Engineer: A binder has to pay for stripping water from a surface that mixes hydrophobic side chains, charged groups and exposed backbone. That is the problem at this site on phosphoribosyl-AMP cyclohydrolase.

The target is: MSIKKTIVAGVGLSLMFSGAALGGGISEQAVIDAQERWGKGIVEIAALYANGGDYKARATDHIQKLYAYGDTDVMFKPTLAAEDQFRETFDEALRYFIGADGTEDSGFATKGWTQVRWENNGIYTGDKVAMAMGNYFFTDPDGKEVKVEYTFGYLKGADGNLKINLHHSSLPYSP

The starting minibinder, 78 residues long, is: NDGKTLEERMKELRIKIHKLFGDNMVQTAEAIKAGGLTQYSSNEKILEAIIANPNTSPAFRAKAEEYLAQLRELLRQQ

Here is the predicted structure of the unmutated complex.
Amino acid sequence: MSIKKTIVAGVGLSLMFSGAALGGGISEQAVIDAQERWGKGIVEIAALYANGGDYKARATDHIQKLYAYGDTDVMFKPTLAAEDQFRETFDEALRYFIGADGTEDSGFATKGWTQVRWENNGIYTGDKVAMAMGNYFFTDPDGKEVKVEYTFGYLKGADGNLKINLHHSSLPYSP
Amino acid sequence: NDGKTLEERMKELRIKIHKLFGDNMVQTAEAIKAGGLTQYSSNEKILEAIIANPNTSPAFRAKAEEYLAQLRELLRQQ
Repeated sequence: MSIKKTIVAGVGLSLMFSGAALGGGISEQAVIDAQERWGKGIVEIAALYANGGDYKARATDHIQKLYAYGDTDVMFKPTLAAEDQFRETFDEALRYFIGADGTEDSGFATKGWTQVRWENNGIYTGDKVAMAMGNYFFTDPDGKEVKVEYTFGYLKGADGNLKINLHHSSLPYSP
Repeated sequence: NDGKTLEERMKELRIKIHKLFGDNMVQTAEAIKAGGLTQYSSNEKILEAIIANPNTSPAFRAKAEEYLAQLRELLRQQ
């Protein structure tokens, strides 16, 4: 008894290249990719510091590529900043990440962080502006996480890459 | 007396205290939580919480005790 079954396995490869046009709005994935680049940078700076590498050059590159200093005002209040509370200049931001003798800055990026894990509460994306808010978790050399609250604002740079123009970071409220 | 004002000495001590907290960020965050404080609590209260937390390492506790003593001396002079 023959069962005749003709299945036309039409591999209709419908390549839907949508939405990637120049001048399109910022995608949620672009924000997630920017978060991942930021976190990777922190881990790389920390590793270079621990191994006697050029962590200062890497931190300089991190800020140059990811923050809008020199392009527009950057609103930055990092977690550990108390005396120089707002890091309005590139050099103030760099000092925060790598430390400086005689200042309050211990070097946030030189603490041996091995991972940054993101837990987004919300991402807003527009044509030229994006914002994200949530938690990020910094893993120390002992494998312990520090929970920190973040807010990032992004502008679309001239090269199409996102640049941070707002960064606020704080420890969670603890009643 | 090295010619510095009380205000200048207090600022220098605050910088040292904040650097100490940053150098020990994980333990400081733990002590703030254990003490029922926030990151906006006074330096005196945060130093006390660090000292009181049994999980604080001996080296961190010793430095916190040193700075708390210095802070209290400057506060007495105000």

Analyst: The structures and outcomes here are all computed predictions, not measurements. The binder starts with helix 1 against target loops, helix 2 across loop and strand residues, and a loop of its own near the target's C-terminus. Each trial mutates the working design, meaning the best so far, and is compared with it.

Engineer: Binder L75, in helix 4, has no lasting contact with the target. Tell me what L75->M does to predicted affinity.

Analyst: Leaves it about unchanged. Methionine makes no lasting contact either, which probably explains why. L75 stays.

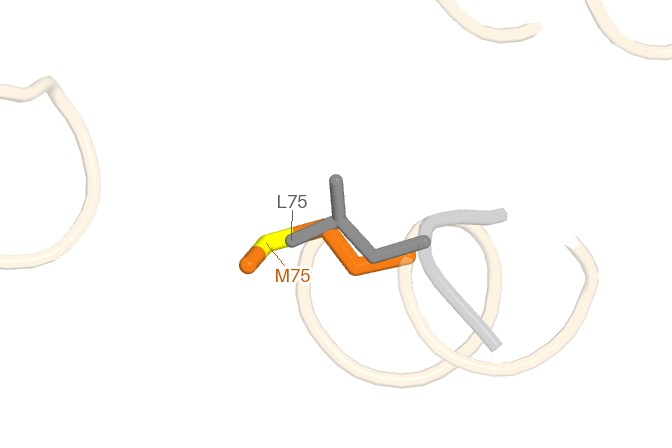
L75->M, with the old side chain gray and the new one orange; target residues, blue in close-ups, are too distant to appear here. Throughout, dashed lines are the polar contacts of just the one model drawn; the text follows the consensus of the predictions, so the two can differ.

Engineer: In helix 1, binder H18 rests against target A82 and E83, while K19 grazes the target loop from T103 to S106. In helix 2, V26 meets target V146. Is predicted binding stronger or weaker with H18->R/K19->R/V26->T?

Analyst: Much stronger, and this becomes the working design. R19 hydrogen-bonds to the backbone of target A100, T103 and D105. T26 keeps the V146 contact and adds a hydrogen bond to target D140, while R18 only brushes the surface. The new polar bonds plausibly help, but this trial cannot divide the credit among the mutations.

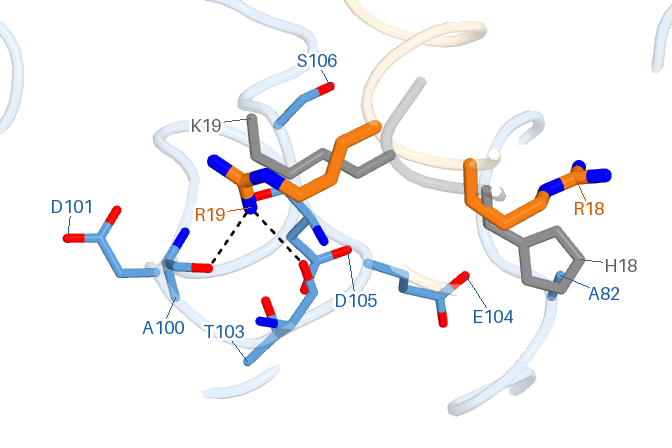
H18->R and K19->R beside target A82, A100 and T103 to S106.

Engineer: Binder M25, in helix 2, lies against target T79, L80, F108 and W113. If M25->F were made, would predicted binding suffer?

Analyst: No, it is predicted to improve, and F25 joins the working design. The ring keeps those neighbours and also reaches target strand residues V146 and V148. It probably fills this hydrophobic pocket more completely than the slimmer, flexible methionine.

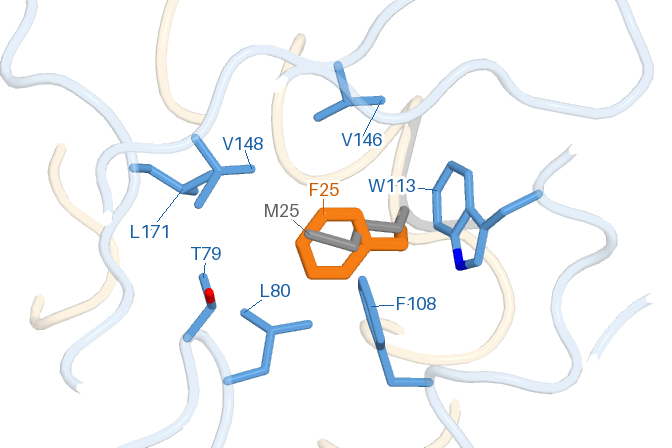
M25->F among target T79, L80, F108, W113, V146 and V148.

Engineer: Binder F25 now occupies that pocket, and A29 and I32, further along helix 2, touch target L171. State whether F25->V/A29->I/I32->Q is favourable or unfavourable for modelled binding.

Analyst: Strongly unfavourable, so it is dropped. V25 loses target T79, F108, V146 and V148. I29 still meets L171, but Q32 hardly does. An underfilled pocket is a likely cause, though the other mutations may contribute.

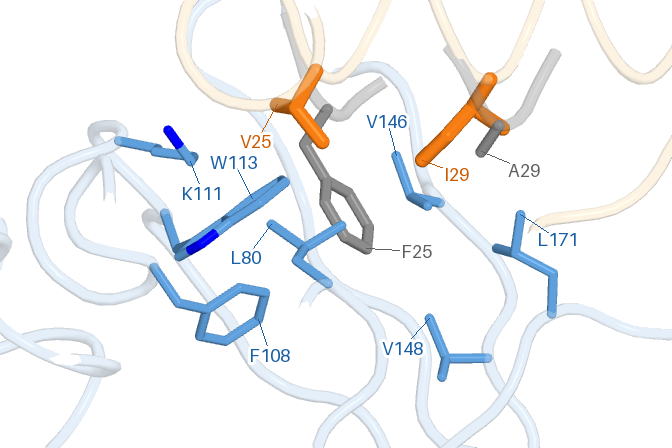
F25->V and A29->I near target L80, F108, W113 and L171.

Engineer: Binder R19 bonds to the backbone of target A100, T103 and D105. Is R19->T bad news for predicted binding?

Analyst: Yes, very bad news, and R19 stays. Of those bonds, threonine keeps only the one to T103. It seems too short to span the loop, and it lacks a positive charge to complement this acidic stretch.

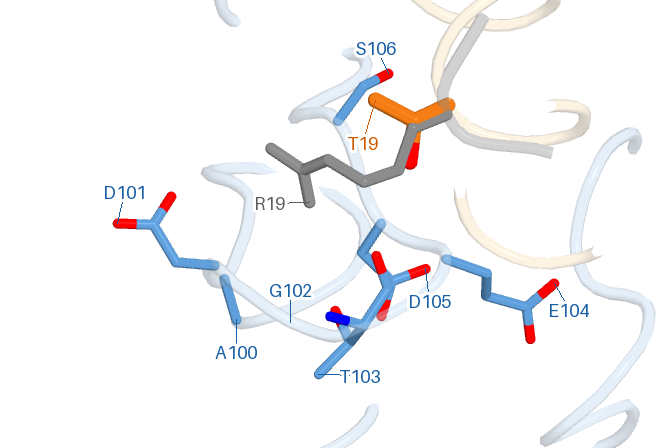
R19->T beside the target loop from A100 to S106.

Engineer: T38, in the binder's loop, leans on target Y173. Tell me what T38->V does to computed affinity.

Analyst: Lowers it, so T38 is kept. Valine has nearly the same shape and still touches Y173. The missing hydroxyl may matter, but the contacts at this position do not explain the loss.

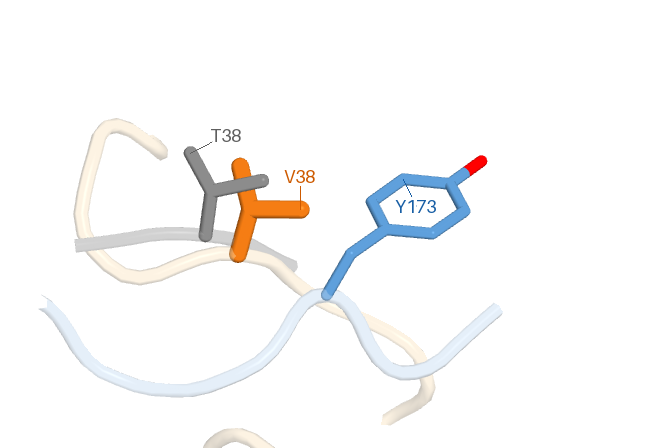
T38->V next to target Y173.

Engineer: Binder K33, in helix 2, skims target S174. Loop residue Q39 hydrogen-bonds to the backbone of target T79 and L171, and A62, in helix 4, has no regular target partner. Is predicted binding stronger or weaker with K33->Q/Q39->E/A62->E?

Analyst: Neither; about equal, and none is carried forward. Q33 gains a bond to the backbone of target P172. E39 keeps the L171 bond but loses the one to T79, and E62 stays off the interface. A gain and a loss may cancel, or each may be small.

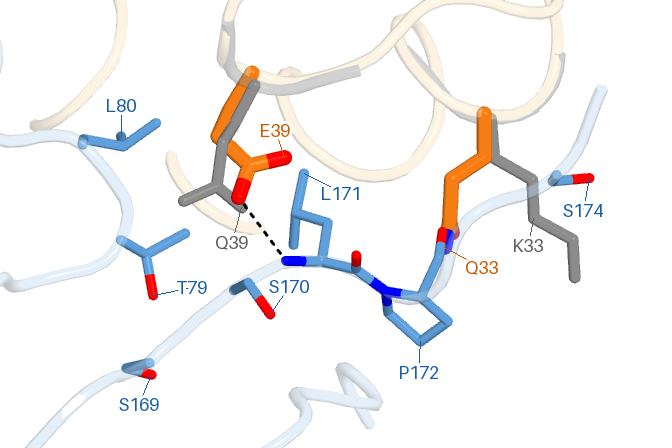
Q39->E and K33->Q near target T79, L171, P172 and S174.

Engineer: Binder I15, in helix 1, touches target T103, R19 holds that same loop, and F25 sits in the pocket. If I15->Q/R19->F/F25->L were made, would modelled binding suffer?

Analyst: Yes, severely, so the working design stands. The prediction cannot place this variant reliably, so its contacts are unknown. Phenylalanine's side chain cannot make arginine's hydrogen bonds, which is one plausible cause among several.

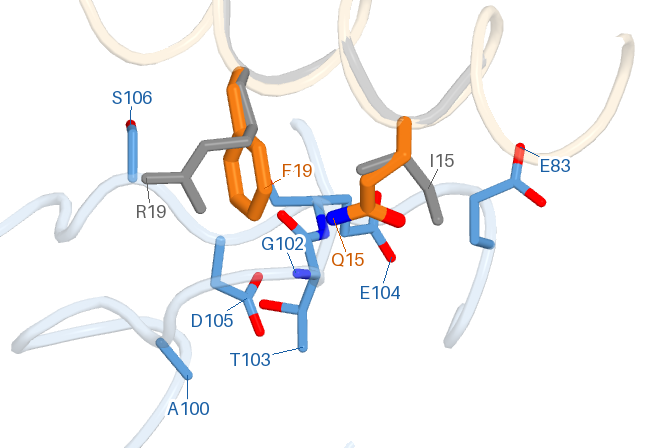
R19->F and I15->Q, with the variant laid onto the working design's pose, near target E83, A100 and T103 to S106.

Engineer: Besides bonding to the backbone of target T79 and L171, binder Q39 lies against target S170. State whether Q39->F is favourable or unfavourable for predicted binding.

Analyst: Highly unfavourable, and Q39 remains. The ring touches target T79, L80 and L171 but makes no hydrogen bonds. It probably covers polar backbone without replacing the water it displaces.

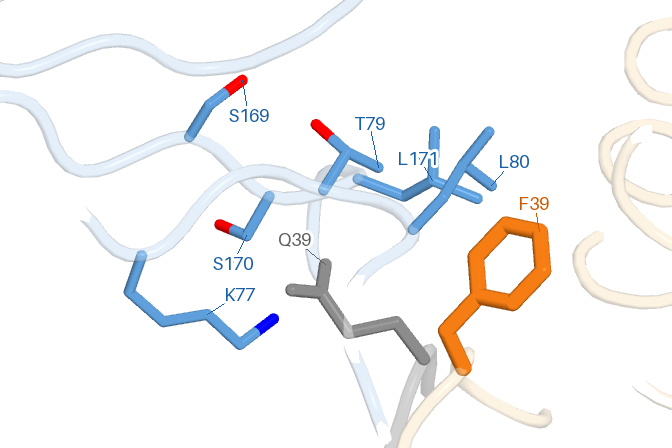
Q39->F among target T79, L80, S170 and L171.

Engineer: Binder D23, in helix 1, has a salt bridge with target K111 and a backbone hydrogen bond to target S106. Is D23->M bad news for expected binding?

Analyst: No, neither good nor bad, so D23 stays. The backbone bond survives, while the salt bridge goes and appears dispensable. Binder R18 also loses its bond to the backbone of target L80, which suggests that contact is not essential either.

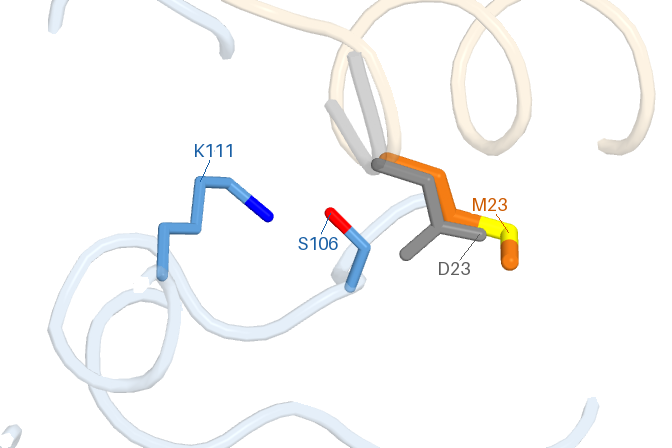
D23->M beside target S106 and K111.

Engineer: Return to binder R19 and its bonds to target A100, T103 and D105. Tell me what R19->K does to predicted affinity.

Analyst: Leaves it essentially unchanged, and R19 is retained. Lysine still bonds to the backbone of A100 and T103, so a long, positive side chain seems sufficient. This also cautions against crediting arginine here with the earlier gain from three mutations.

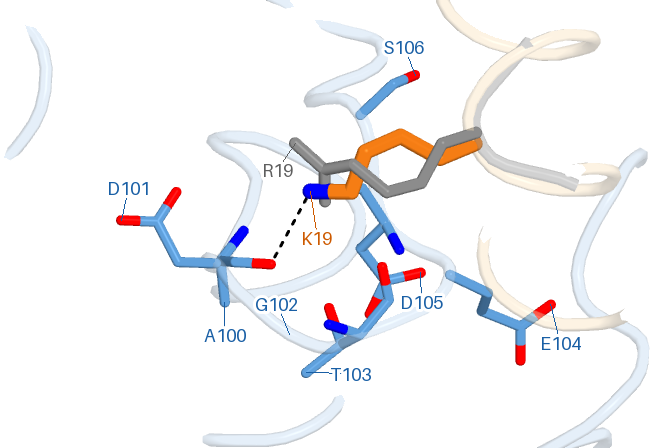
R19->K along target residues A100 to S106.

Engineer: Binder R18 bonds to the backbone of target L80, R19 holds the acidic loop, and G22, also in helix 1, lightly contacts target L80, S106 and K111. Is computed binding stronger or weaker with R18->D/R19->W/G22->D?

Analyst: Far weaker, and the set is discarded. No dependable bound arrangement emerges. Removing positive charges and adding carboxylates near an acidic loop could cause repulsion, and tryptophan may not fit, but no single cause is isolated.

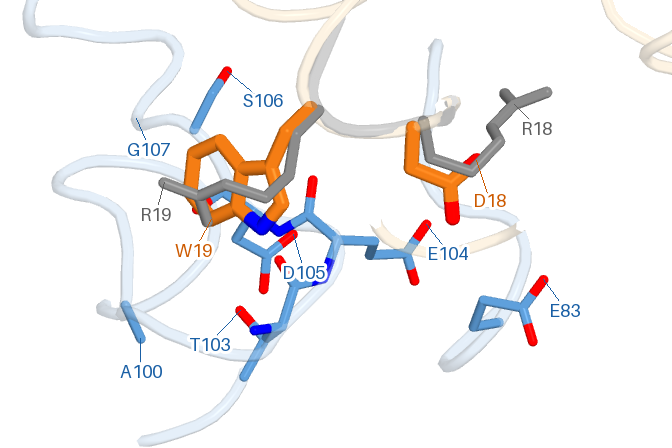
R19->W and R18->D, with the variant superimposed on the working design's pose, near target E83, E104 and D105.

Engineer: Binder A29 sits against target L171. If A29->Y were made, would predicted binding suffer?

Analyst: Yes, it would, so alanine stays. Tyrosine keeps L171 and adds target V146, while helix 1 contacts rearrange. The bulky ring may nudge the binder out of its preferred seating.

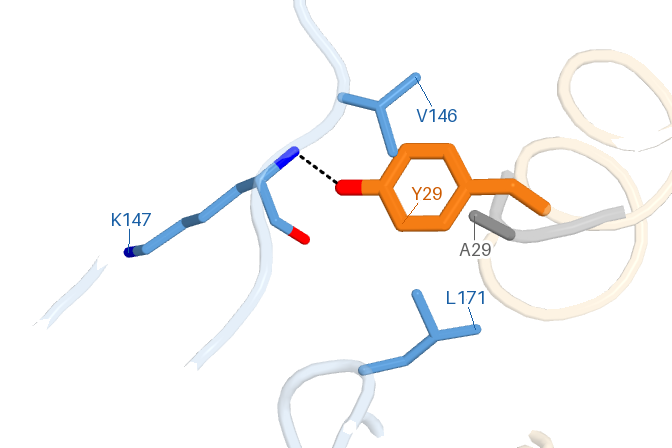
A29->Y near target V146, K147 and L171.

Engineer: Binder R18 contacts target L80, A82 and E104, F21 in helix 1 just reaches L80, and F25 fills the pocket. State whether R18->N/F21->M/F25->L is favourable or unfavourable for modelled binding.

Analyst: Very unfavourable, and none is kept. N18 makes only glancing contacts, M21 has no persistent ones, and L25 retains just target L80 and W113. Poor pocket filling again fits the result, although that mutation is not tested alone.

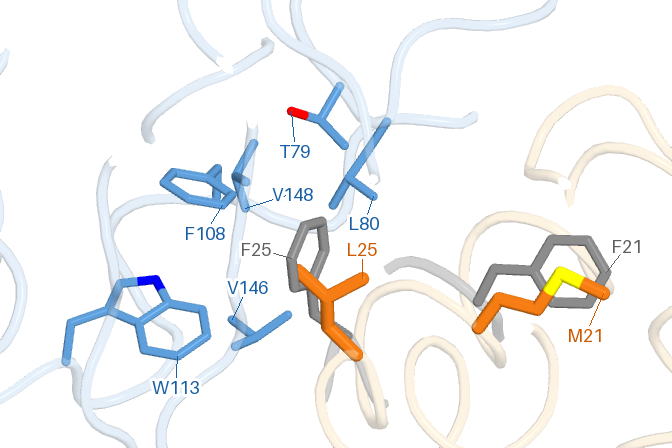
F25->L and F21->M with target L80, F108, W113, V146 and V148.

Engineer: Binder G22 sits at the edge of contact with target L80, S106 and K111. Is G22->V bad news for predicted binding?

Analyst: No, neither good nor bad, and glycine remains. Valine settles against target L80 and F108. There seems to be room for a small hydrophobic side chain, but no clear reward for it.

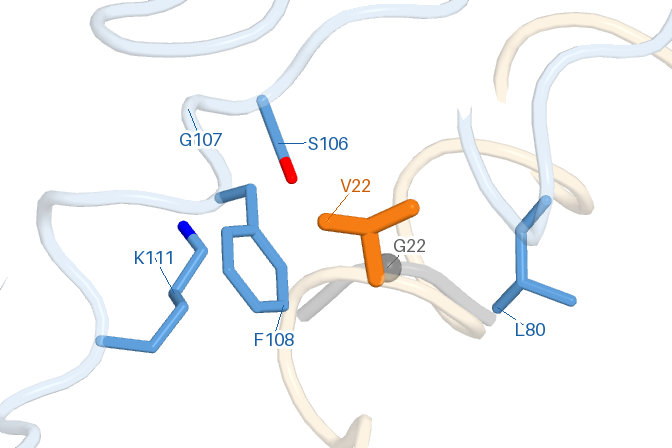
G22->V beside target L80, S106, F108 and K111.

Engineer: Binder K33 makes only faint contact with target S174. Tell me what K33->N does to expected affinity.

Analyst: Lowers it, so K33 stays. Asparagine touches S174 just as faintly, so the direct contact offers no explanation. It is less suited to helices than lysine or glutamine and might unsettle helix 2, where I32 loses contact with target L171.

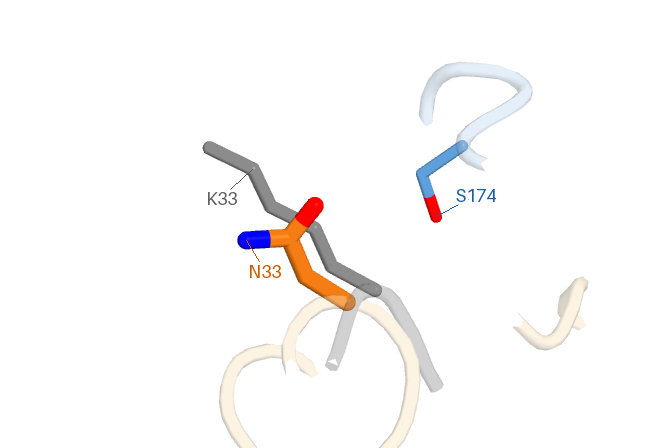
K33->N next to target S174.

Engineer: Binder Q39 bridges the backbone of target T79 and L171. Is predicted binding stronger or weaker with Q39->A?

Analyst: Much weaker, and glutamine is kept. Alanine touches only L171 and loses the hydrogen bonds. Since a small side chain fares poorly as well as a large one, the missing polar bonds are a likelier explanation than crowding alone.

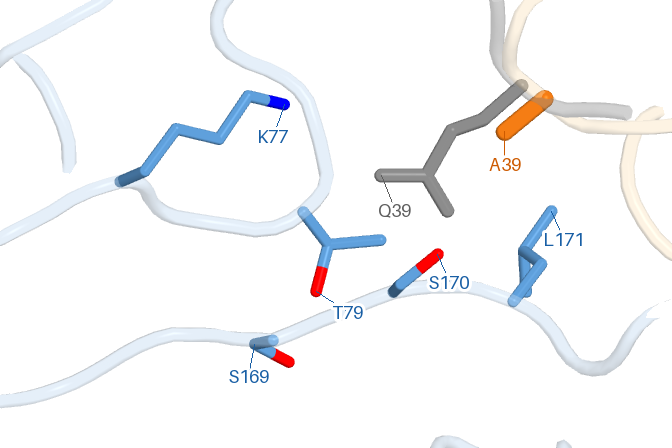
Q39->A near target T79, S170 and L171.

Engineer: Start from that same binder glutamine between target T79 and L171. If Q39->W were made, would modelled binding suffer?

Analyst: Yes, greatly, so it is not adopted. Tryptophan lies against target L80 and L171 and bonds to the L80 backbone, but the original bonds are gone. Placement seems to matter: of the replacements here, only glutamate keeps the L171 bond, and only its variant holds level.

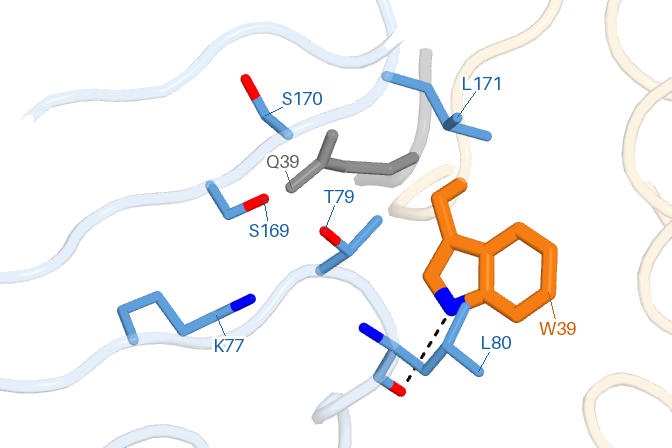
Q39->W among target T79, L80, S170 and L171.

Engineer: Which design comes out best overall?

Analyst: The one carrying H18->R/K19->R/M25->F/V26->T. It is predicted to bind far better than the start, with a confidently modelled interface.

Its sequence is: NDGKTLEERMKELRIKIRRLFGDNFTQTAEAIKAGGLTQYSSNEKILEAIIANPNTSPAFRAKAEEYLAQLRELLRQQ

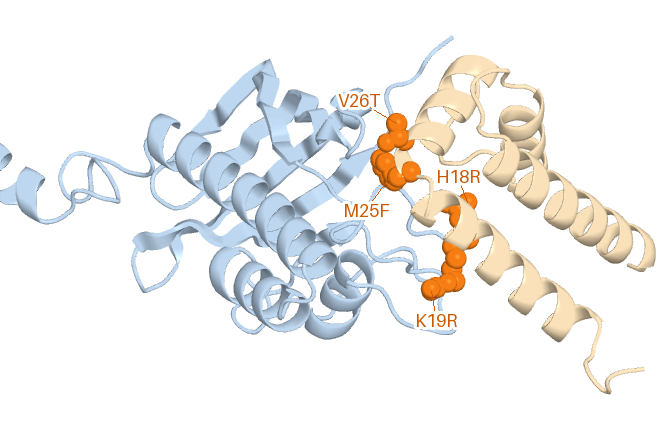
The final complex, with the target pale blue, the binder pale orange and the side chains that differ from the start as orange spheres.

Engineer: What does this target want from a binder?

Analyst: The predictions favour three anchors on the binder. Position 25 does best with phenylalanine, reaching across the target's hydrophobic pocket from L80 to V146 and V148. Position 19 wants a long, positive hydrogen-bond donor, arginine or lysine, for the backbone of the acidic loop. Position 39 wants glutamine's length and polarity to meet the backbone of target T79 and L171, with glutamate tolerated in the one combination tried.

Around these, the predictions favour keeping binder A29 small, T38 over valine and K33 over asparagine. T26 offers a hydrogen bond to target D140, though its separate value is untested, as is that of R18. Binder positions 22, 23 and 75 accept the single mutations tried without benefit.

They argue against shortening position 19 or putting alanine or an aromatic ring at 39. Less directly, since the evidence comes from combined mutations, they also disfavour shrinking position 25 and turning acidic side chains toward the target's acidic loop.